Target, a KGK family protein from Pleurocapsales: MELNEFLKQCEDDDVLCWKENLFKFKTIKYAIEYTFIHKIGNKITESLKQHHNINISDTNWFENGIPFSILKSGYKGWQKGKLKIKVVLEFEPDEPEKPESPLDDIRQDINEKNI

Starting antibody Fv: VH: QVQLVQSGAEVKKPGSSVKVSCKASGGTFSHYMISWVRQAPGQGLEWMGRIVTKYDIANYAQKFQGRVTITADESTSTAYMELSSLRSEDTAVYYCASKNFYRSDDDDDFEIWGQGTMVTVSS VL: DIQMTQSPSSLSASVGDRVTITCRASQGDSDDVAWYQQKPGKAPKLLIYDASRLHTGVPSRFSGSGSGTDFTFTISSLQPEDIATYYCQQDDLTSATFGGGTKVEIK

Computed backbone of the complex, before any changes:
Amino acid sequence: MELNEFLKQCEDDDVLCWKENLFKFKTIKYAIEYTFIHKIGNKITESLKQHHNINISDTNWFENGIPFSILKSGYKGWQKGKLKIKVVLEFEPDEPEKPESPLDDIRQDINEKNI
Amino acid sequence: QVQLVQSGAEVKKPGSSVKVSCKASGGTFSHYMISWVRQAPGQGLEWMGRIVTKYDIANYAQKFQGRVTITADESTSTAYMELSSLRSEDTAVYYCASKNFYRSDDDDDFEIWGQGTMVTVSS
Amino acid sequence: DIQMTQSPSSLSASVGDRVTITCRASQGDSDDVAWYQQKPGKAPKLLIYDASRLHTGVPSRFSGSGSGTDFTFTISSLQPEDIATYYCQQDDLTSATFGGGTKVEIK
């Protein structure tokens, strides 16, 4: 599971709040990652079997990917590779983060002047 | 190859505690979920709890909640299970078992078991 | 915690017989059901995971099926080396539970 820049700066023991419920960041990361890796992969394989009669025995959609070949329109042959699902967890602050130090303010000024 | 080597057999008195170690070698310790499973003589397998080493998150079977503590030490690639307030019915072989959190479906190291640790509780 | 009811608790069959063992989960839509073989004095050995997937190196006479709450383990043609106790296990985010076990013997 990949994190956006905001969440990459968070620690595992940082606290999230939903209504009156407080959780450590690691607890939510574990729940999401476990569910996709260990539950959703099986559901995808099951859906393909049940609804389209596609029998793919591999369920490793999220980490290593599944070997596939793709024939693209306008291409001569099959391209071998892996079909892999990436999960990205993002936090979008309601307001931009404030600079943490005077150097951050100076860096912003320098970047704006270099345009 | 991944191997799990457990600490040696122990004889304990009722009311005391036991701490069993499980040392992993030959793999990426942060990728493992380490479960502890016990088996009393002539009885079935009983899952006690699990630690997810990546997140340092432990979960316990309801039966053992409050008596068991499972920990992991990344620097030594070792998991520990401590069972307190021992009773005679805690006499069992205690196993550790690893599963790869990332599910390597084609790997012989997908799931590995330790050799077991006999814990005998007697007065 | 989810309960796993495994049946039968023991069985006797002849070499070449089809053997069927069942497990029922008390709740849920768990697809993380595994089947283990254990011989006396040995650690359990994983045979089947994700209800139906054969672990690497396990003979093809072993199979698993089921979804939701009802799961079945089958030995298509019992061999002398299959004398063991077999366990189902449900595994989930925060817990796991073994079934009571099935002792398989040869007549």

The site is largely helical, running from target K26 to E46, with loop residues around N60 alongside. Binder residues are marked VH or VL and numbered sequentially along each chain; unmarked residues belong to the target. Every structure and effect here is predicted, and none is measured.

## Variant 1

If VH Y55Q + VH R103L + VL R53Y went into the starting binder, would the complex be more or less stable?

Prediction: Much less stable. Originally, VH Y55 in CDR-H2 lies against K26, K29 and Y30 and hydrogen-bonds to E33, while VH R103 and VL R53 hydrogen-bond to target backbone. The variant cannot be placed reliably, so new contacts cannot explain the loss. The starting design remains the running best.

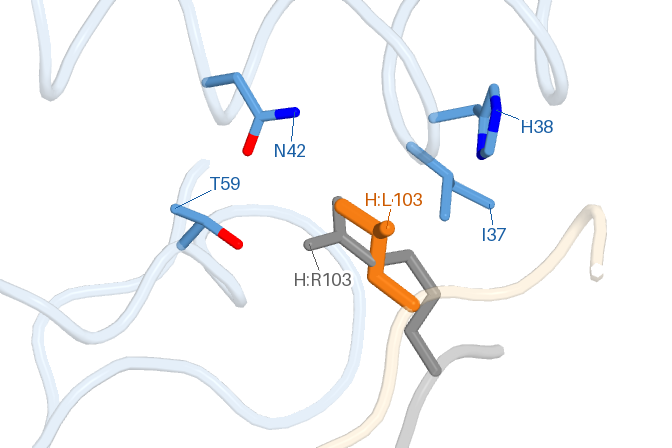
VH R103L beside I37, H38, N42 and T59, with the old side chain gray, the new one orange and the target's residues blue. The close-ups each come from a single predicted structure, whose polar contacts are dashed; a bond that most other predictions lack is treated as absent in the text.

## Variant 2

True or false: compared with the running best, VH Y32L + VL S30D + VL D92E changes binding very little.

Prediction: False; binding improves. In CDR-L1, VL D30 forms a salt bridge with K39, which serine only grazed. VL E92 gives up its own bridge to K39, and VH 32 makes no lasting contact either way. The acid may be better placed at VL 30. All three substitutions carry forward.

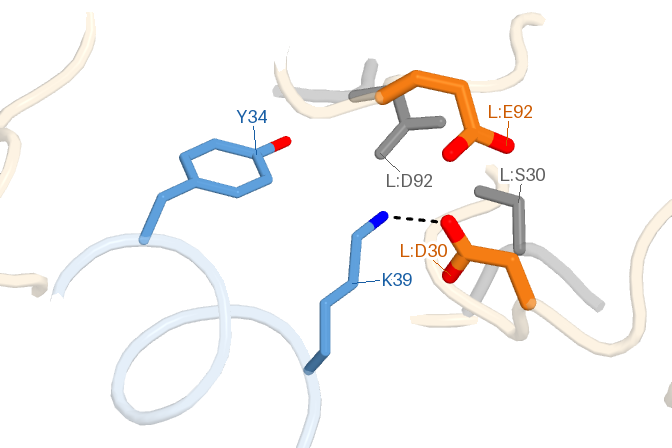
VL D92E and VL S30D with Y34 and K39.

## Variant 3

Is binding better after VH S104G + VL D91T, or not?

Prediction: Not better; about the same. VH G104 in CDR-H3 gains a backbone hydrogen bond to N60, and VL 91 keeps its backbone bond to K39. Neither bond needs a particular side chain, which may explain the tolerance. Neither substitution is kept.

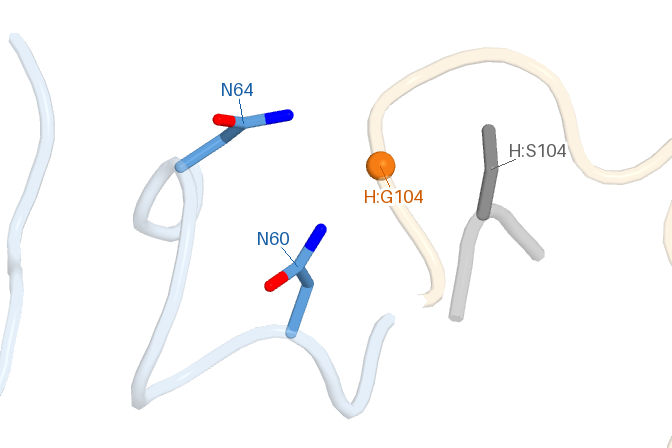
VH S104G with N60 and N64.

## Variant 4

Would VH D56P + VH R103Y + VL D50F make the complex more or less stable?

Prediction: Less stable. VH P56 gains a backbone bond to K26, and VL F50 adds contact with K43. However, tyrosine at VH 103 loses arginine's contact with I37 and hydrogen bond to T59, a possible cause. The variant is dropped.

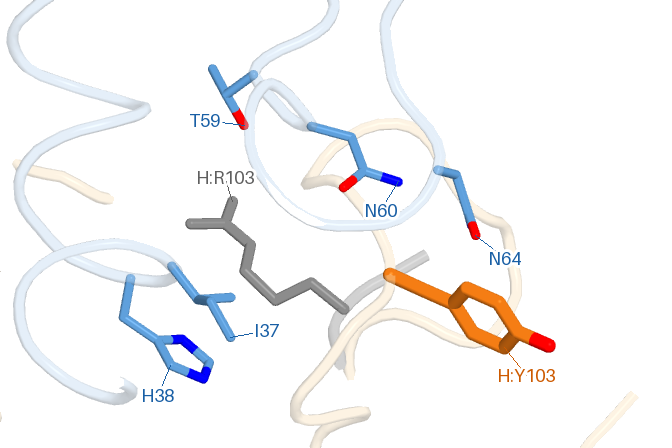
VH R103Y with I37, H38, T59, N60 and N64.

## Variant 5

True or false: VH Y102I + VH R103K + VL L93I has little effect on binding.

Prediction: False; binding deteriorates. VL I93 preserves leucine's contacts, but VH I102 only brushes I37 and E63, where tyrosine sat firmly. VH K103 trades I37 and T59 for E63, and VH F101 also leaves I37. CDR-H3 seems to lose its hold on this hydrophobic residue. The running best stands.

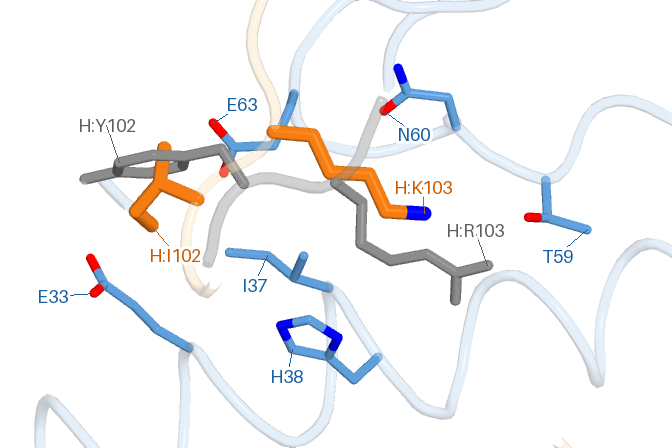
VH R103K and VH Y102I with E33, I37, T59 and E63.

## Variant 6

Does VH S104I + VL D50Y + VL S52K give better binding, or not?

Prediction: Better, yes. VH I104 rests against H38 and N60, where serine offered little. In CDR-L2, VL Y50 extends beyond N42 to H38 and T59 and hydrogen-bonds to the H38 backbone. VL K52 forms a salt bridge with E46, despite the like charge of K49 nearby. Larger side chains plausibly fill unused space. This becomes the running best.

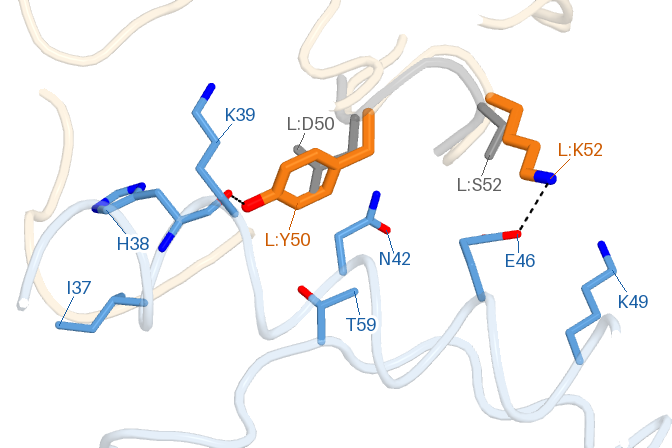
VL D50Y and VL S52K with H38, N42, E46, K49 and T59.

## Variant 7

With VH Y55K + VL L93V, is the complex more or less stable?

Prediction: Much less stable. The binder shifts. VH K55 forms salt bridges with E33 and E63 but abandons K26, K29 and Y30, and VH K54 loses its bridge to E33. The shorter VL V93 no longer rests against the Y30 ring. Charge pairing apparently cannot replace the close fit around Y30. Both are discarded.

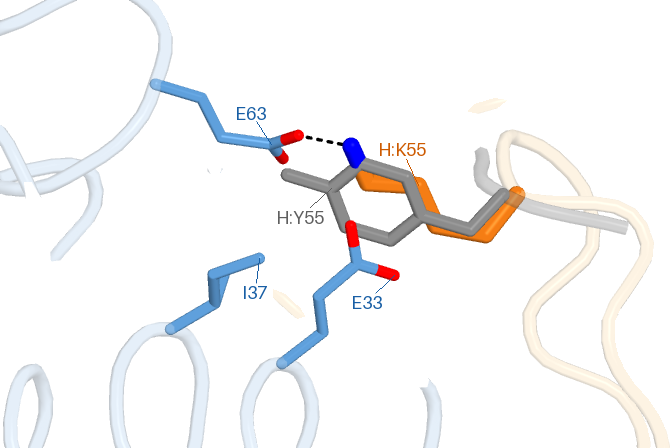
VH Y55K with E33, I37 and E63, the old binder laid onto the new pose.

## Variant 8

True or false: VL Y50D + VL K52S + VL E92D leaves binding much as it is.

Prediction: False; binding weakens. These reversions restore the VL 92 salt bridge to K39, but VL 50 loses H38 and T59, and VL 52 loses E46. The CDR-L2 contacts appear to be worth more than the recovered bridge. The running best is unchanged.

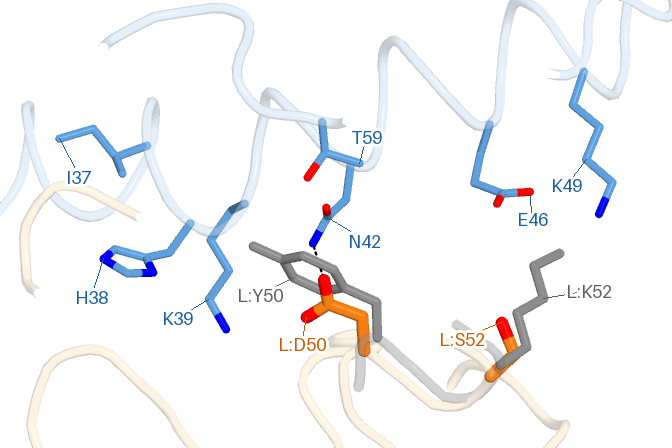
VL Y50D and VL K52S with H38, N42, E46 and T59.

## Variant 9

Is binding better after VH I104S + VL Y50D, or not?

Prediction: No, it is worse. Both positions lose H38, and VL D50 retains only N42. VH R103 settles against I37 and H38, apparently without compensating. Since VL K52 is still present, it seems insufficient by itself. Neither reversion is kept.

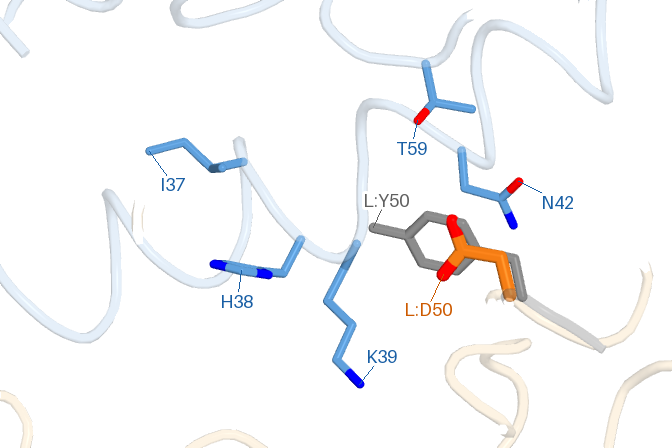
VL Y50D with H38, N42 and T59.

## Variant 10

If VH M33F + VH T53I + VH I104S went in, would the complex be more or less stable?

Prediction: About equally stable. VH S104 gives up H38 and N60 for a backbone bond to N64. In CDR-H1, VH F33 reaches Y30 and H38 as well as methionine's partner Y34, while VH 53 stays out of contact. Either VH I104 matters little or the new ring offsets its loss. The running best stays.

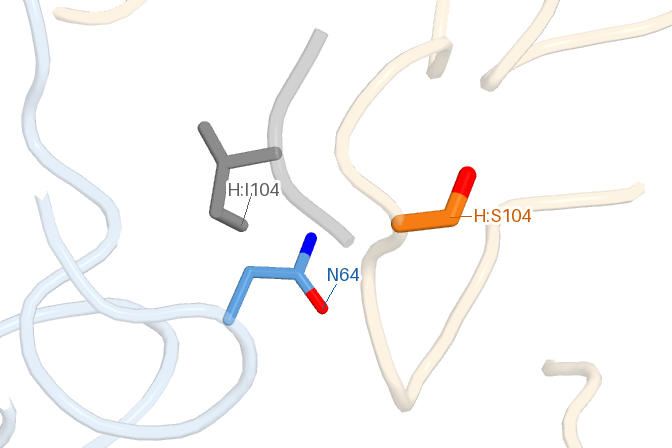
VH I104S with N64, the old binder laid onto the new pose.

## Variant 11

True or false: VL D91E + VL L93R makes little difference to binding.

Prediction: False; binding improves. In CDR-L3, VL R93 lies against Y30, A31 and Y34 as leucine did, something arginine's long hydrocarbon stem allows. VL E91 keeps the backbone bond to K39, but VL 91 and 92 lose hydrogen bonds to Y34. The contacts do not explain the gain. Both substitutions carry forward.

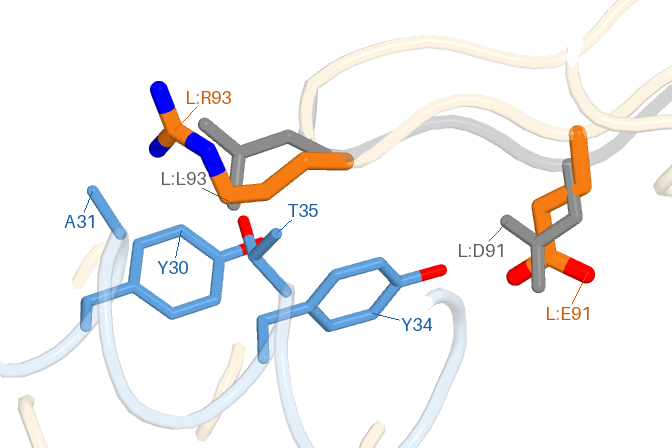
VL L93R and VL D91E with Y30, A31, Y34 and T35.

## Variant 12

Does VH Y55N + VL R53K improve binding, or not?

Prediction: No, it is far worse. In the running best, VH Y55 spans K26 to E33, while VL R53 bonds to N42 and E46 and touches T45 and T59. Asparagine lacks the ring and lysine the branched guanidinium group. Either could matter, but the variant's position on the target is too uncertain to tell. It is dropped.

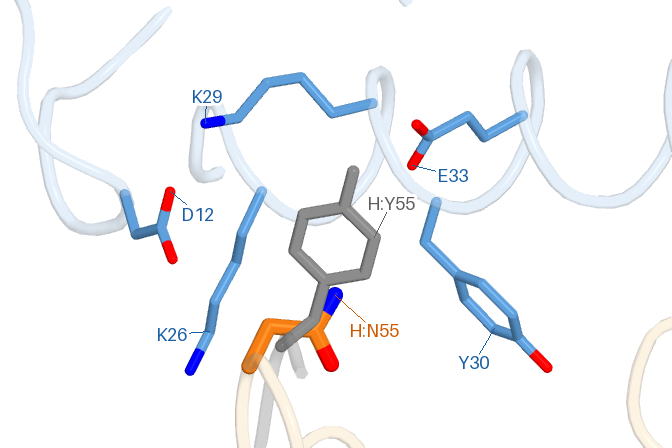
VH Y55N with K26, K29, Y30 and E33, the variant laid onto the earlier design's pose.

## Variant 13

Would VH I57Q + VL K52H + VL R53Q leave the complex more or less stable?

Prediction: Much less stable. VH Q57 keeps Y30 but loses K26. VL H52 touches E46 and hydrogen-bonds to K49, and VL Q53 only skims the surface, so neither forms a salt bridge with E46. Losing positive charge there is a likely contributor. None is kept.

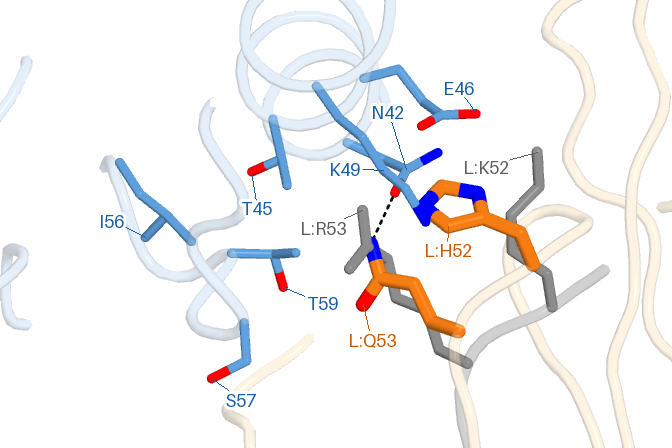
VL R53Q and VL K52H with N42, T45, E46 and K49.

## Variant 14

True or false: VL Y50D + VL R93L hardly changes binding.

Prediction: False; binding deteriorates. VL L93 makes the same contacts as arginine, whereas VL D50 again loses H38 and T59. Every variant with this aspartate restored fares worse, which points to the tyrosine, although it is never tested alone. Both reversions are discarded.

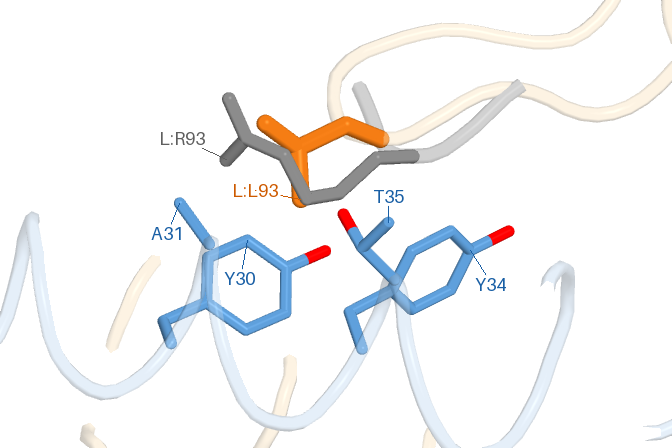
VL R93L with Y30, A31, Y34 and T35.

## The best design

Variant 11 is best overall, with a confidently modelled interface and far better predicted binding than the start. It carries VH Y32L + S104I and VL S30D + D50Y + S52K + D91E + D92E + L93R.

Its sequence: VH: QVQLVQSGAEVKKPGSSVKVSCKASGGTFSHLMISWVRQAPGQGLEWMGRIVTKYDIANYAQKFQGRVTITADESTSTAYMELSSLRSEDTAVYYCASKNFYRIDDDDDFEIWGQGTMVTVSS VL: DIQMTQSPSSLSASVGDRVTITCRASQGDDDDVAWYQQKPGKAPKLLIYYAKRLHTGVPSRFSGSGSGTDFTFTISSLQPEDIATYYCQQEERTSATFGGGTKVEIK

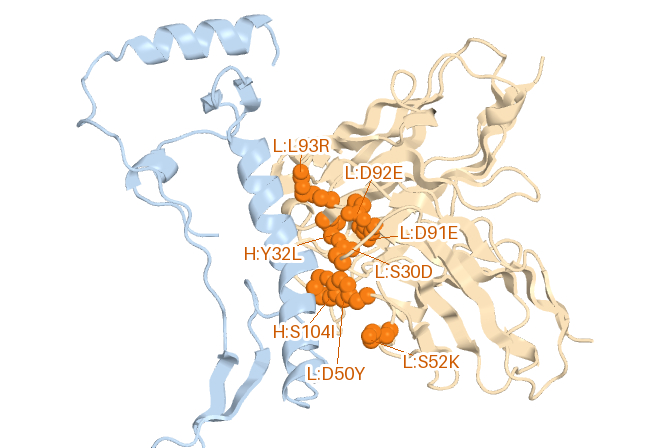
The final complex, with the target pale blue, the binder pale orange and side chains that differ from the start as orange spheres.

## What this target wants

Because substitutions always come in groups, each preference is an inference. The predictions favor broad aromatic and hydrophobic cover along the helical face: VH Y55 and I57 around K26 and Y30, VH F101 and Y102 around I37, and VL Y50 across H38, N42 and T59. Arginine suits VH 103 and also VL 93, where it lies against Y30, A31 and Y34. VH 104 seems more forgiving.

They also favor complementary charges: acids at VL 30 and 32 for K39, VL K52 and R53 for E46, and VH K54 for E33. They argue against replacing VH Y55 with a polar or charged residue lacking a ring, putting aspartate at VL 50, stripping positive charge from CDR-L2, or loosening CDR-H3 from I37.